Scientist: The target is an SRPBCC family protein from Hyphomicrobiales: MTVLARRAFLLASACFCAAPPGVARAAHAASVLKAVEEGPIDAPPEKVWTILSNFAHAEWLPGVTRVEAEDGNTPDKALRRLFMADGGVVAERLTRWDAEKMMLGVHREGDDVKRLPAVNVTHIATLRPAEGGKTVVEWKARFYRGYPNPNPPPELNDDVAIAAVTALLKANIAALKARATP

The starting design is a 92-residue minibinder: MFEEEIEELFEKFFEEFEKIAGKYGNEELYRYFRKEFLEIGRKKREEYIENFLDDDEWQTPPEKEYFLKQIEIDFKNFLERIRETFEKAENQ

Predicted starting complex, target first:
């Protein structure tokens, strides 16, 4: 091994991107994406938790007309099938149920990128007390774009996935707020 | 991103290597750098997996499985690039 070859390698390895960012290449497999939304709810946390924590009673979720569920509120076992007004079915597995933290988490099963252009979606809602005996809900998600390989088509890229999941979280918060403050 | 860090390393390496080693390069030198790049790639893969596993708040079995599947796609592409870049020169 020559000294010059080692110097060339070290220089290449230590070379910073001090120049303007090059053309960013999204030529990578889908990597985990995150979204977080918050919203106030004009109801006490206990009341909001009673609504959120009843896993099977989920007709309040946006666009849901009927729910079939099994295994109650048992994490990792409970499953709910949300029958959507548009005729689709969304299945969610309960992954987190914690009354002390007021936290409910689900993993969406049976991905359908025509319905939601994201895959392997997990989302968690957490309630916390707010001023005046009210509630703030935080709803966060982890997911991937709907196309697993490098170079996704535009309709299944990262930005589309982030926008769609963000809209889902916002709609869920709005629906929970509406249910809690009739 | 794993792929972005590797791509940048390759670009900078070849710009400087061509200037120093000349047009035809030394076969022993290419074999040395092939081994170095493989080690860097393995370490980066391990680093990404460890970082994912340390964030266990979210980790359900389907999430772990999908993450590992996705990182393997990028690592497979890295290995193919190593083969295209260095093994042809070595087998010259």
């Amino acid at each position: 091994m020559t000294v010059l070859a080692r110097r060339a390698f070290l220089l290449a390895s230590a070379c910073f991107c001090a120049a303007p960012p090059g053309v960013a290449r999204a030529a990578h497999a889908a990597s985990v994406l995150k979204a977080v939304e918050e919203g106030p709810i004009d109801a006490p946390p206990e009341k909001v938790w009673t609504i959120l924590s009843n896993f099977a009673h989920a007709e309040w979720l946006p666009g849901v007309t009927r729910v079939e569920a099994e295994d109650g509120n048992t994490p990792d076992k409970a499953l709910r099938r949300l029958f959507m007004a548009d005729g689709g079915v969304v299945a969610e597995r309960l992954t987190r149920w914690d009354a002390e933290k007021m936290m409910l988490g689900v993993h969406r099963e049976g991905d359908d990128v025509k319905r939601l252009p994201a895959v392997n979606v997990t989302h968690i809602a957490t309630l916390r007390p707010a001023e005046g005996g009210k509630t703030v809900v935080e709803w966060k998600a982890r997911f991937y774009r709907g196309y697993p390989n490098p170079n996704p088509p535009p309709e299944l890229n990262d930005d589309v996935a982030i926008a769609a999941v963000t809209a889902l979280l916002k709609a869920n918060i709005a629906a929970l707020k509406a249910r809690a403050t009739p | 991103m794993f792929e972005e860090e590797i791509e940048e390393l390759f670009e900078k390496f070849f710009e400087e290597f061509e200037k120093i080693a000349g047009k035809y390069g030394n076969e022993e030198l290419y074999r040395y750098f092939r081994k170095e790049f493989l080690e860097i790639g393995r370490k980066k893969r391990e680093e990404y997996i460890e970082n994912f596993l340390d964030d266990d708040e979210w980790q359900t079995p389907p999430e772990k499985e999908y993450f590992l599947k996705q990182i393997e796609i990028d690592f497979k592409n890295f290995l193919e690039r190593i083969r295209e870049t260095f093994e042809k020169a070595e087998n010259q």

Where do they meet?

Colleague: Every structure and binding outcome here is a computational prediction, not an assay result. The binder has three helices. The loop before helix 3 lies across target strands bearing R96, T122, I124, K140 and R142. Helix 3 runs past the target's H107, N120 and Y144 toward H28 and A29, while helices 1 and 2 touch its N-terminal stretch.

Scientist: We begin with P62A, in binder helix 3. The proline rests against target H107, with a backbone hydrogen bond to N120. What happens?

Colleague: It ranks far worse, and the binder cannot be placed with confidence. Proline's ring may both fit against the histidine and shape the start of the helix.

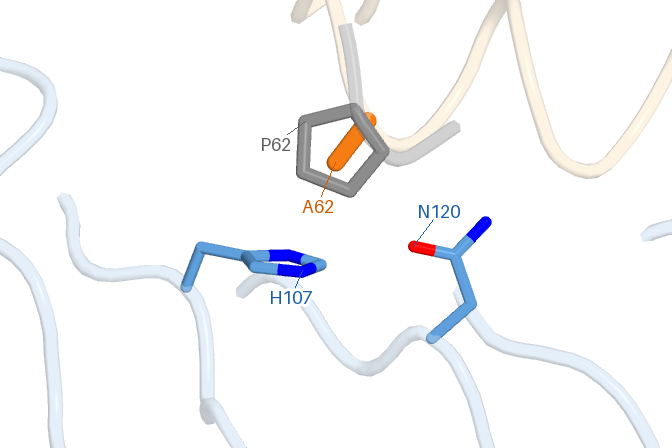
P62A near target H107 and N120, with the old side chain gray, the new one orange and target residues blue. In every panel, a dashed line is a polar contact in that particular model; the text follows the consensus of the predictions, so the two can differ.

Scientist: What about D74N, further along helix 3? The aspartate touches target H28 and A29 and hydrogen-bonds to the A29 backbone.

Colleague: Computed binding drops sharply, leaving no reliable pose. Asparagine is nearly the same size but neutral, which suggests that this backbone site prefers a charged hydrogen-bond acceptor.

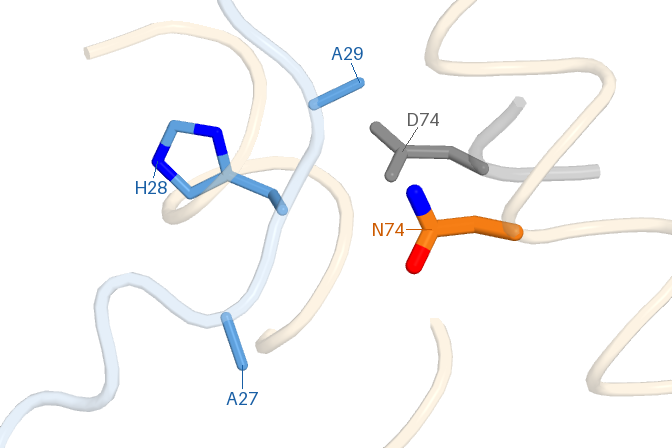
D74N, laid onto the parent's pose, beside target A27, H28 and A29.

Scientist: And P62E, replacing the proline by target H107 and N120 with an acid?

Colleague: It ranks worse. Glutamate keeps both contacts and forms a salt bridge with target R93, while binder F33 picks up target A8. However, the new charge sits near target E109. That repulsion, or losing the ring, may outweigh the gains.

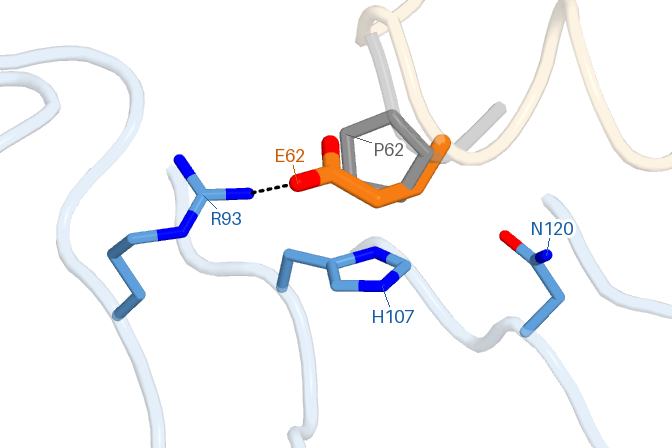
P62E among target R93, H107 and N120.

Scientist: Y66V shrinks a helix 3 residue lying against target V119, N120 and Y144. How does it fare?

Colleague: About level, so the starting design remains the parent. The binder sits differently, with valine touching target N120 and Y144 but not V119. A smaller hydrophobic group seems adequate here.

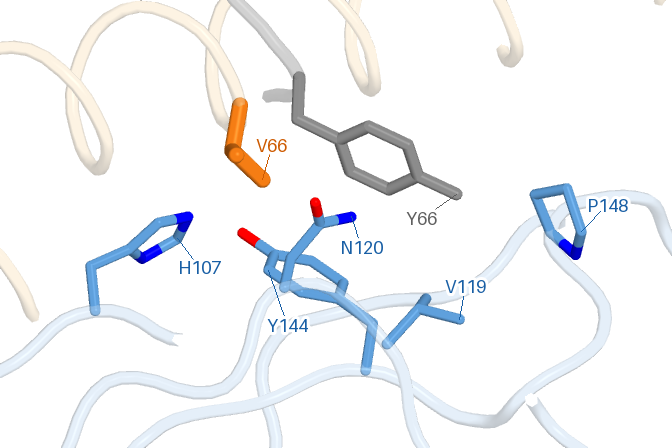
Y66V with target H107, V119, N120, Y144 and P148.

Scientist: Next come E8W and W58A together. Binder E8, in helix 1, has no stable contact, while W58, in the loop, lies against target T122, I124, K140, A141 and R142.

Colleague: The pair ranks far worse, with no trustworthy placement. Losing tryptophan's broad surface is the likelier cause, though the round doesn't separate the mutations.

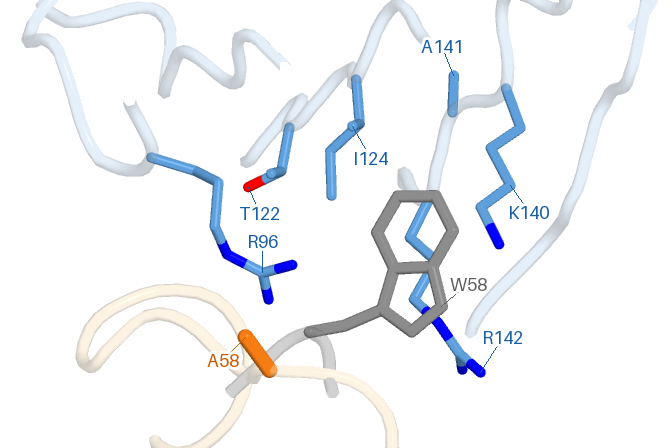
W58A, overlaid on the parent's pose, with target R96, T122, I124 and K140 to R142.

Scientist: What of E57I, next door in the loop? The glutamate makes a salt bridge with target K140 and a backbone hydrogen bond to R96.

Colleague: Computed binding goes up, and this becomes the parent. The binder adopts a different pose, with isoleucine against target R96 and I124. Nonpolar packing, perhaps including arginine's hydrocarbon stem, may be worth more here than a salt bridge competing with water. The new pose could also contribute.

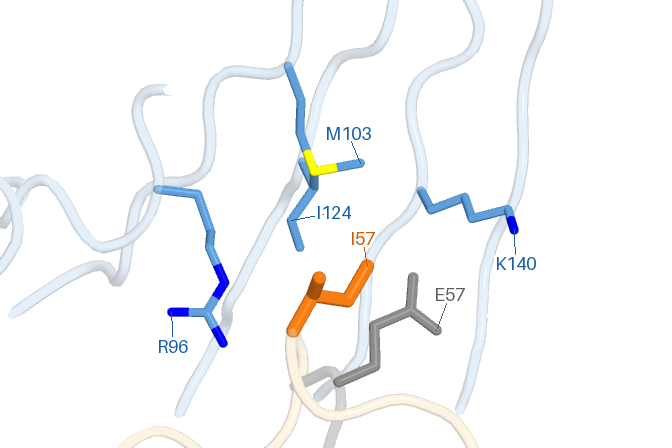
E57I with target R96, M103, I124 and K140.

Scientist: With I57 carried forward, what does P62A do? The proline still touches target H107.

Colleague: Again it ranks far worse and yields no dependable pose. The preference for proline holds in both backgrounds.

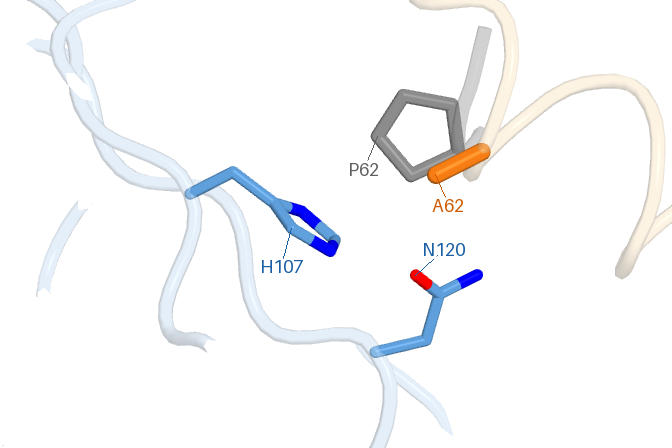
P62A beside target H107 and N120.

Scientist: And I49K, at a helix 2 position with no lasting target contact?

Colleague: The ranking hardly moves, and the parent stays. Lysine finds no steady partner either, which probably explains the indifference.

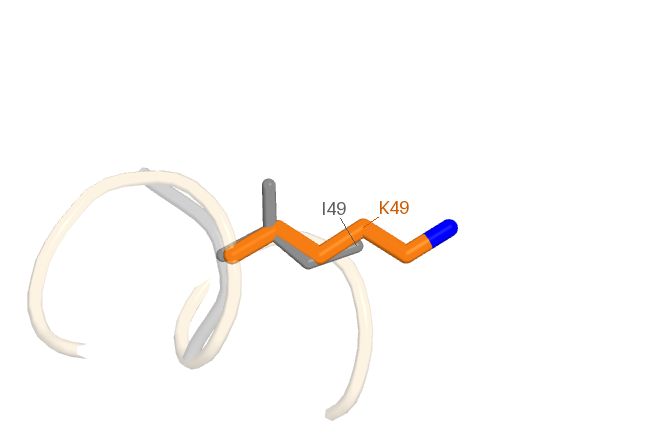
I49K, with the parent laid onto the new pose and no target residue near enough to draw.

Scientist: D74E lengthens the binder's acid that meets target H28 and the A29 backbone. What follows?

Colleague: A large fall in computed binding. The pose shifts, glutamate holds no steady contact, and binder E63 loses its hydrogen bonds to target N120 and T122. Charge alone seems insufficient; the acid apparently needs aspartate's reach.

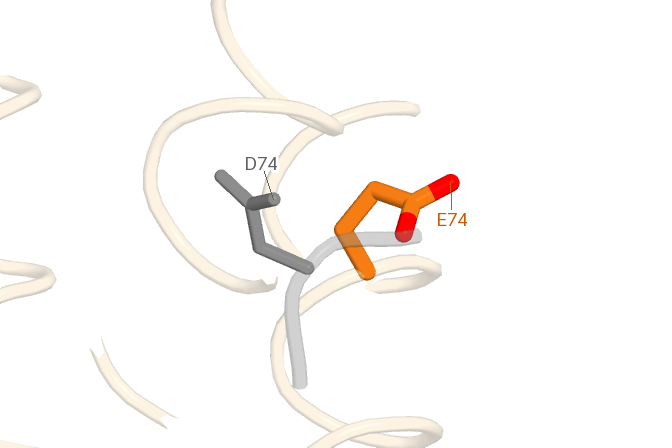
D74E, with the parent overlaid on the new pose and no target residue within drawing range.

Scientist: How about D74L, at that same spot by target H28 and A29?

Colleague: Far worse, with no convincing pose. Leucine's side chain cannot hydrogen-bond. Taken together, the replacements suggest that both short length and negative charge matter.

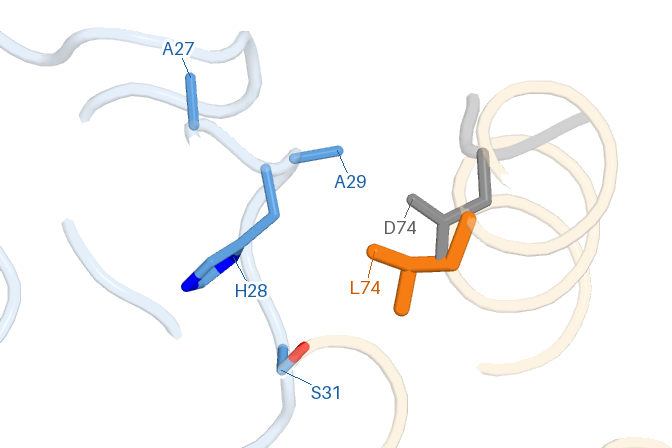
D74L with target A27, H28, A29 and S31.

Scientist: This round combines K43R and P62A. Binder K43, in helix 2, only grazes target H28, and P62 rests on target H107.

Colleague: Computed binding goes down steeply, and the placement is uncertain. P62A does that alone, so we learn little about the arginine.

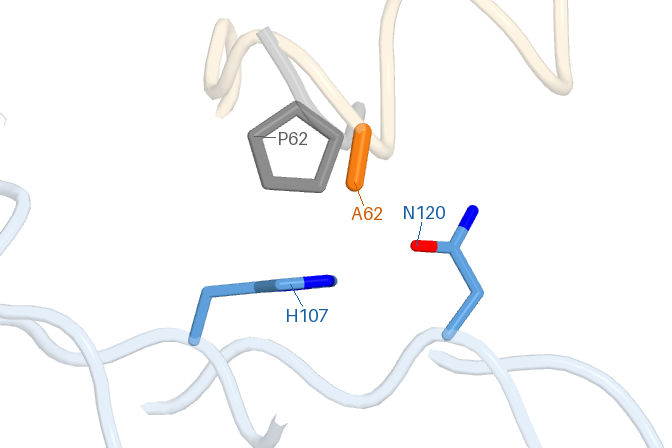
P62A next to target H107 and N120.

Scientist: Now E47S with Q70F. Binder E47, in helix 2, contacts target S31 and V32 and hydrogen-bonds to the V32 backbone. Q70, in helix 3, touches target Y144.

Colleague: That ranks worse. Serine only brushes target V32, although phenylalanine reaches A30, Y144 and P148. Binder D55 also gains a salt bridge to target K140, and binder Y66 a hydrogen bond to target D111. Losing E47's hydrogen bond may outweigh all that, or the rigid ring may fit awkwardly.

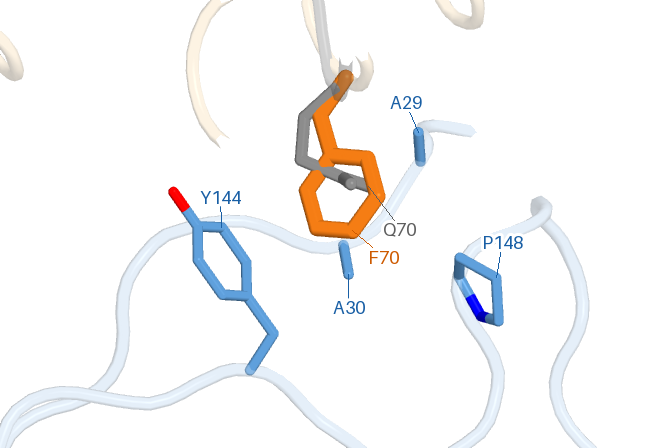
Q70F among target A29, A30, Y144 and P148.

Scientist: What about E47H with F67L? Both E47 and the helix 3 residue F67 touch target V32, and E47 also meets target S31.

Colleague: Computed binding goes down. In a shifted pose, histidine touches target V32 without the hydrogen bond, and leucine just skims target Y144. Binder E36 gains a salt bridge to target R25, and binder Q70 and I73 reach target A30 and P148, respectively. A looser fit around V32 could be responsible, through either mutation.

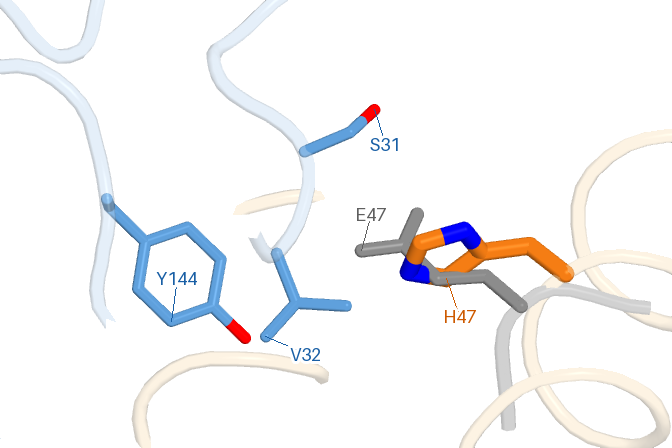
E47H with target S31, V32 and Y144.

Scientist: E28R and E39D are both in helix 2, where the old residues touch target P20 and F16, respectively. How do they compare?

Colleague: Roughly even with the parent, so neither is kept. Arginine still meets target P20, aspartate has no stable partner, and binder D74 stops packing against target H28. The lost contacts appear to matter little, unless opposing effects cancel.

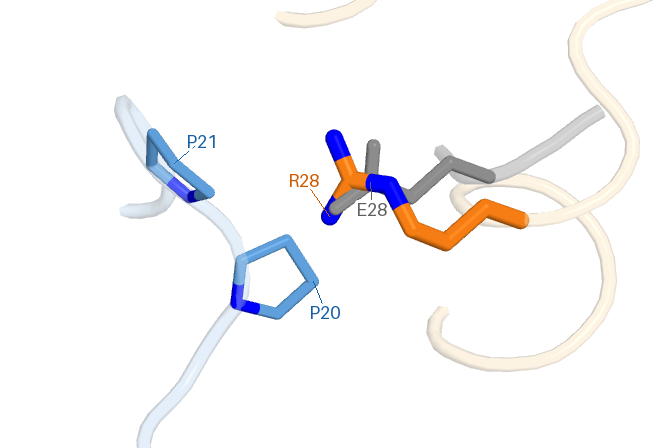
E28R beside target P20 and P21.

Scientist: Then F33H with E47R, also in helix 2. F33 leans on target V23, and E47 has its contacts with target S31 and V32.

Colleague: This pair ranks worse. Histidine makes no lasting contact, and arginine hydrogen-bonds to target S31 instead of V32. Binder E28 and F52 lose target P20 and V32, respectively, though binder I73 gains target P148. Each E47 replacement loses the backbone bond and ranks worse, which is suggestive, but each comes with another mutation.

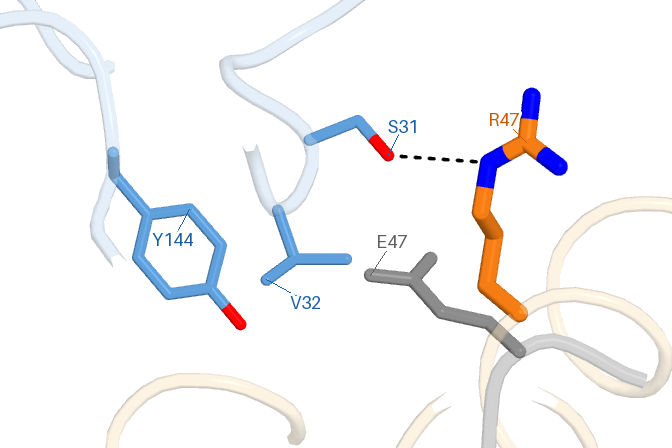
E47R with target S31, V32 and Y144.

Scientist: And E46K with W58F? E46, in helix 2, has no steady partner, while W58 covers target T122, I124 and K140 to R142.

Colleague: Computed binding falls a long way, and no reliable pose emerges. A smaller aromatic ring probably cannot cover that patch, although the charge reversal at binder position 46 could contribute.

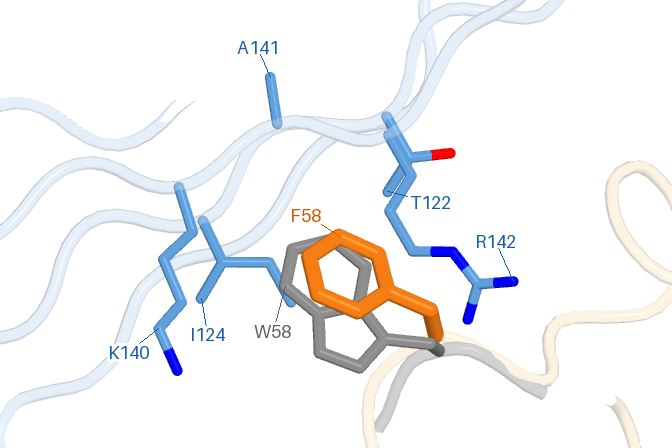
W58F with target T122, I124, K140, A141 and R142.

Scientist: What about K43R with Q70M? Binder K43 skims target H28, and binder Q70 touches target Y144.

Colleague: It ranks better, and both mutations are kept. Arginine lies against target H28 and hydrogen-bonds to it, while methionine contacts target A30, Y144 and P148. A flexible nonpolar chain plausibly suits that patch. Phenylalanine reaches the same residues in a pair that ranks worse, though, so those contacts alone settle nothing, and neither mutation can take sole credit.

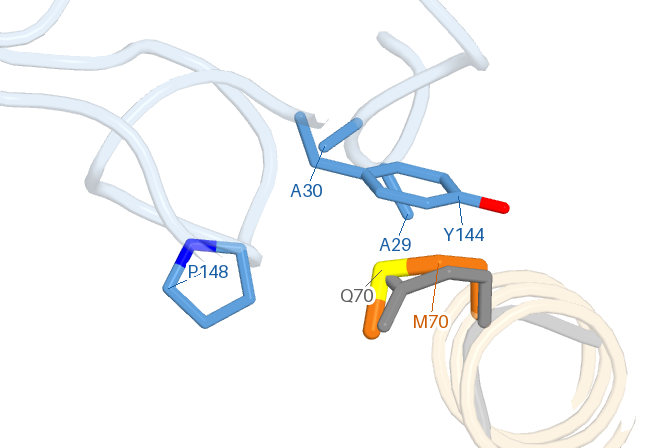
Q70M among target A29, A30, Y144 and P148.

Scientist: Which design is best overall?

Colleague: The one carrying K43R, E57I and Q70M, which ranks far better than the start and has a confidently predicted interface: MFEEEIEELFEKFFEEFEKIAGKYGNEELYRYFRKEFLEIGRRKREEYIENFLDDDIWQTPPEKEYFLKMIEIDFKNFLERIRETFEKAENQ

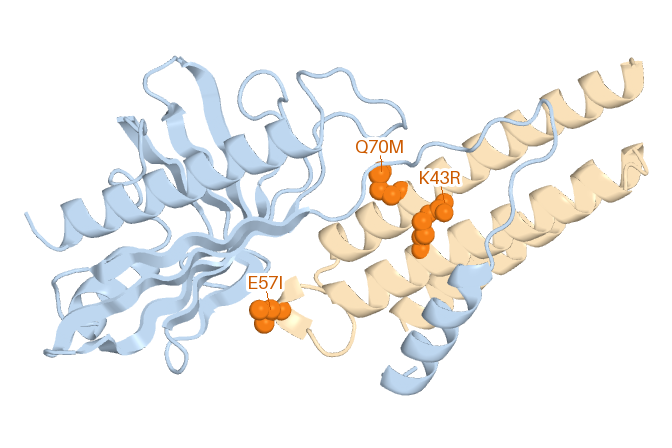
The whole final complex, with the target pale blue, the binder pale orange and the side chains changed by K43R, E57I and Q70M as orange spheres.

Scientist: So what does this target want from a binder?

Colleague: The predictions most clearly favor proline at binder position 62, against target H107, and aspartate at binder position 74, hydrogen-bonded to the target's A29 backbone. On the strands, they favor isoleucine at binder position 57, against target R96 and I124, with the broad ring of binder W58 alongside, though the evidence for tryptophan comes from paired mutations.

With that same caution, they favor binder E47 bonding to the target's V32 backbone, binder R43 bonding to target H28, and a flexible, nonpolar binder M70 by target A30, Y144 and P148. Binder positions 49 and 66 tolerate the changes tried, as do 28 and 39 together.

The predictions argue against replacing the binder's P62, shrinking W58, altering D74's length or charge, or giving up E47's hydrogen bond. Extra contacts are no guarantee either, since several variants gain them while computed binding goes down.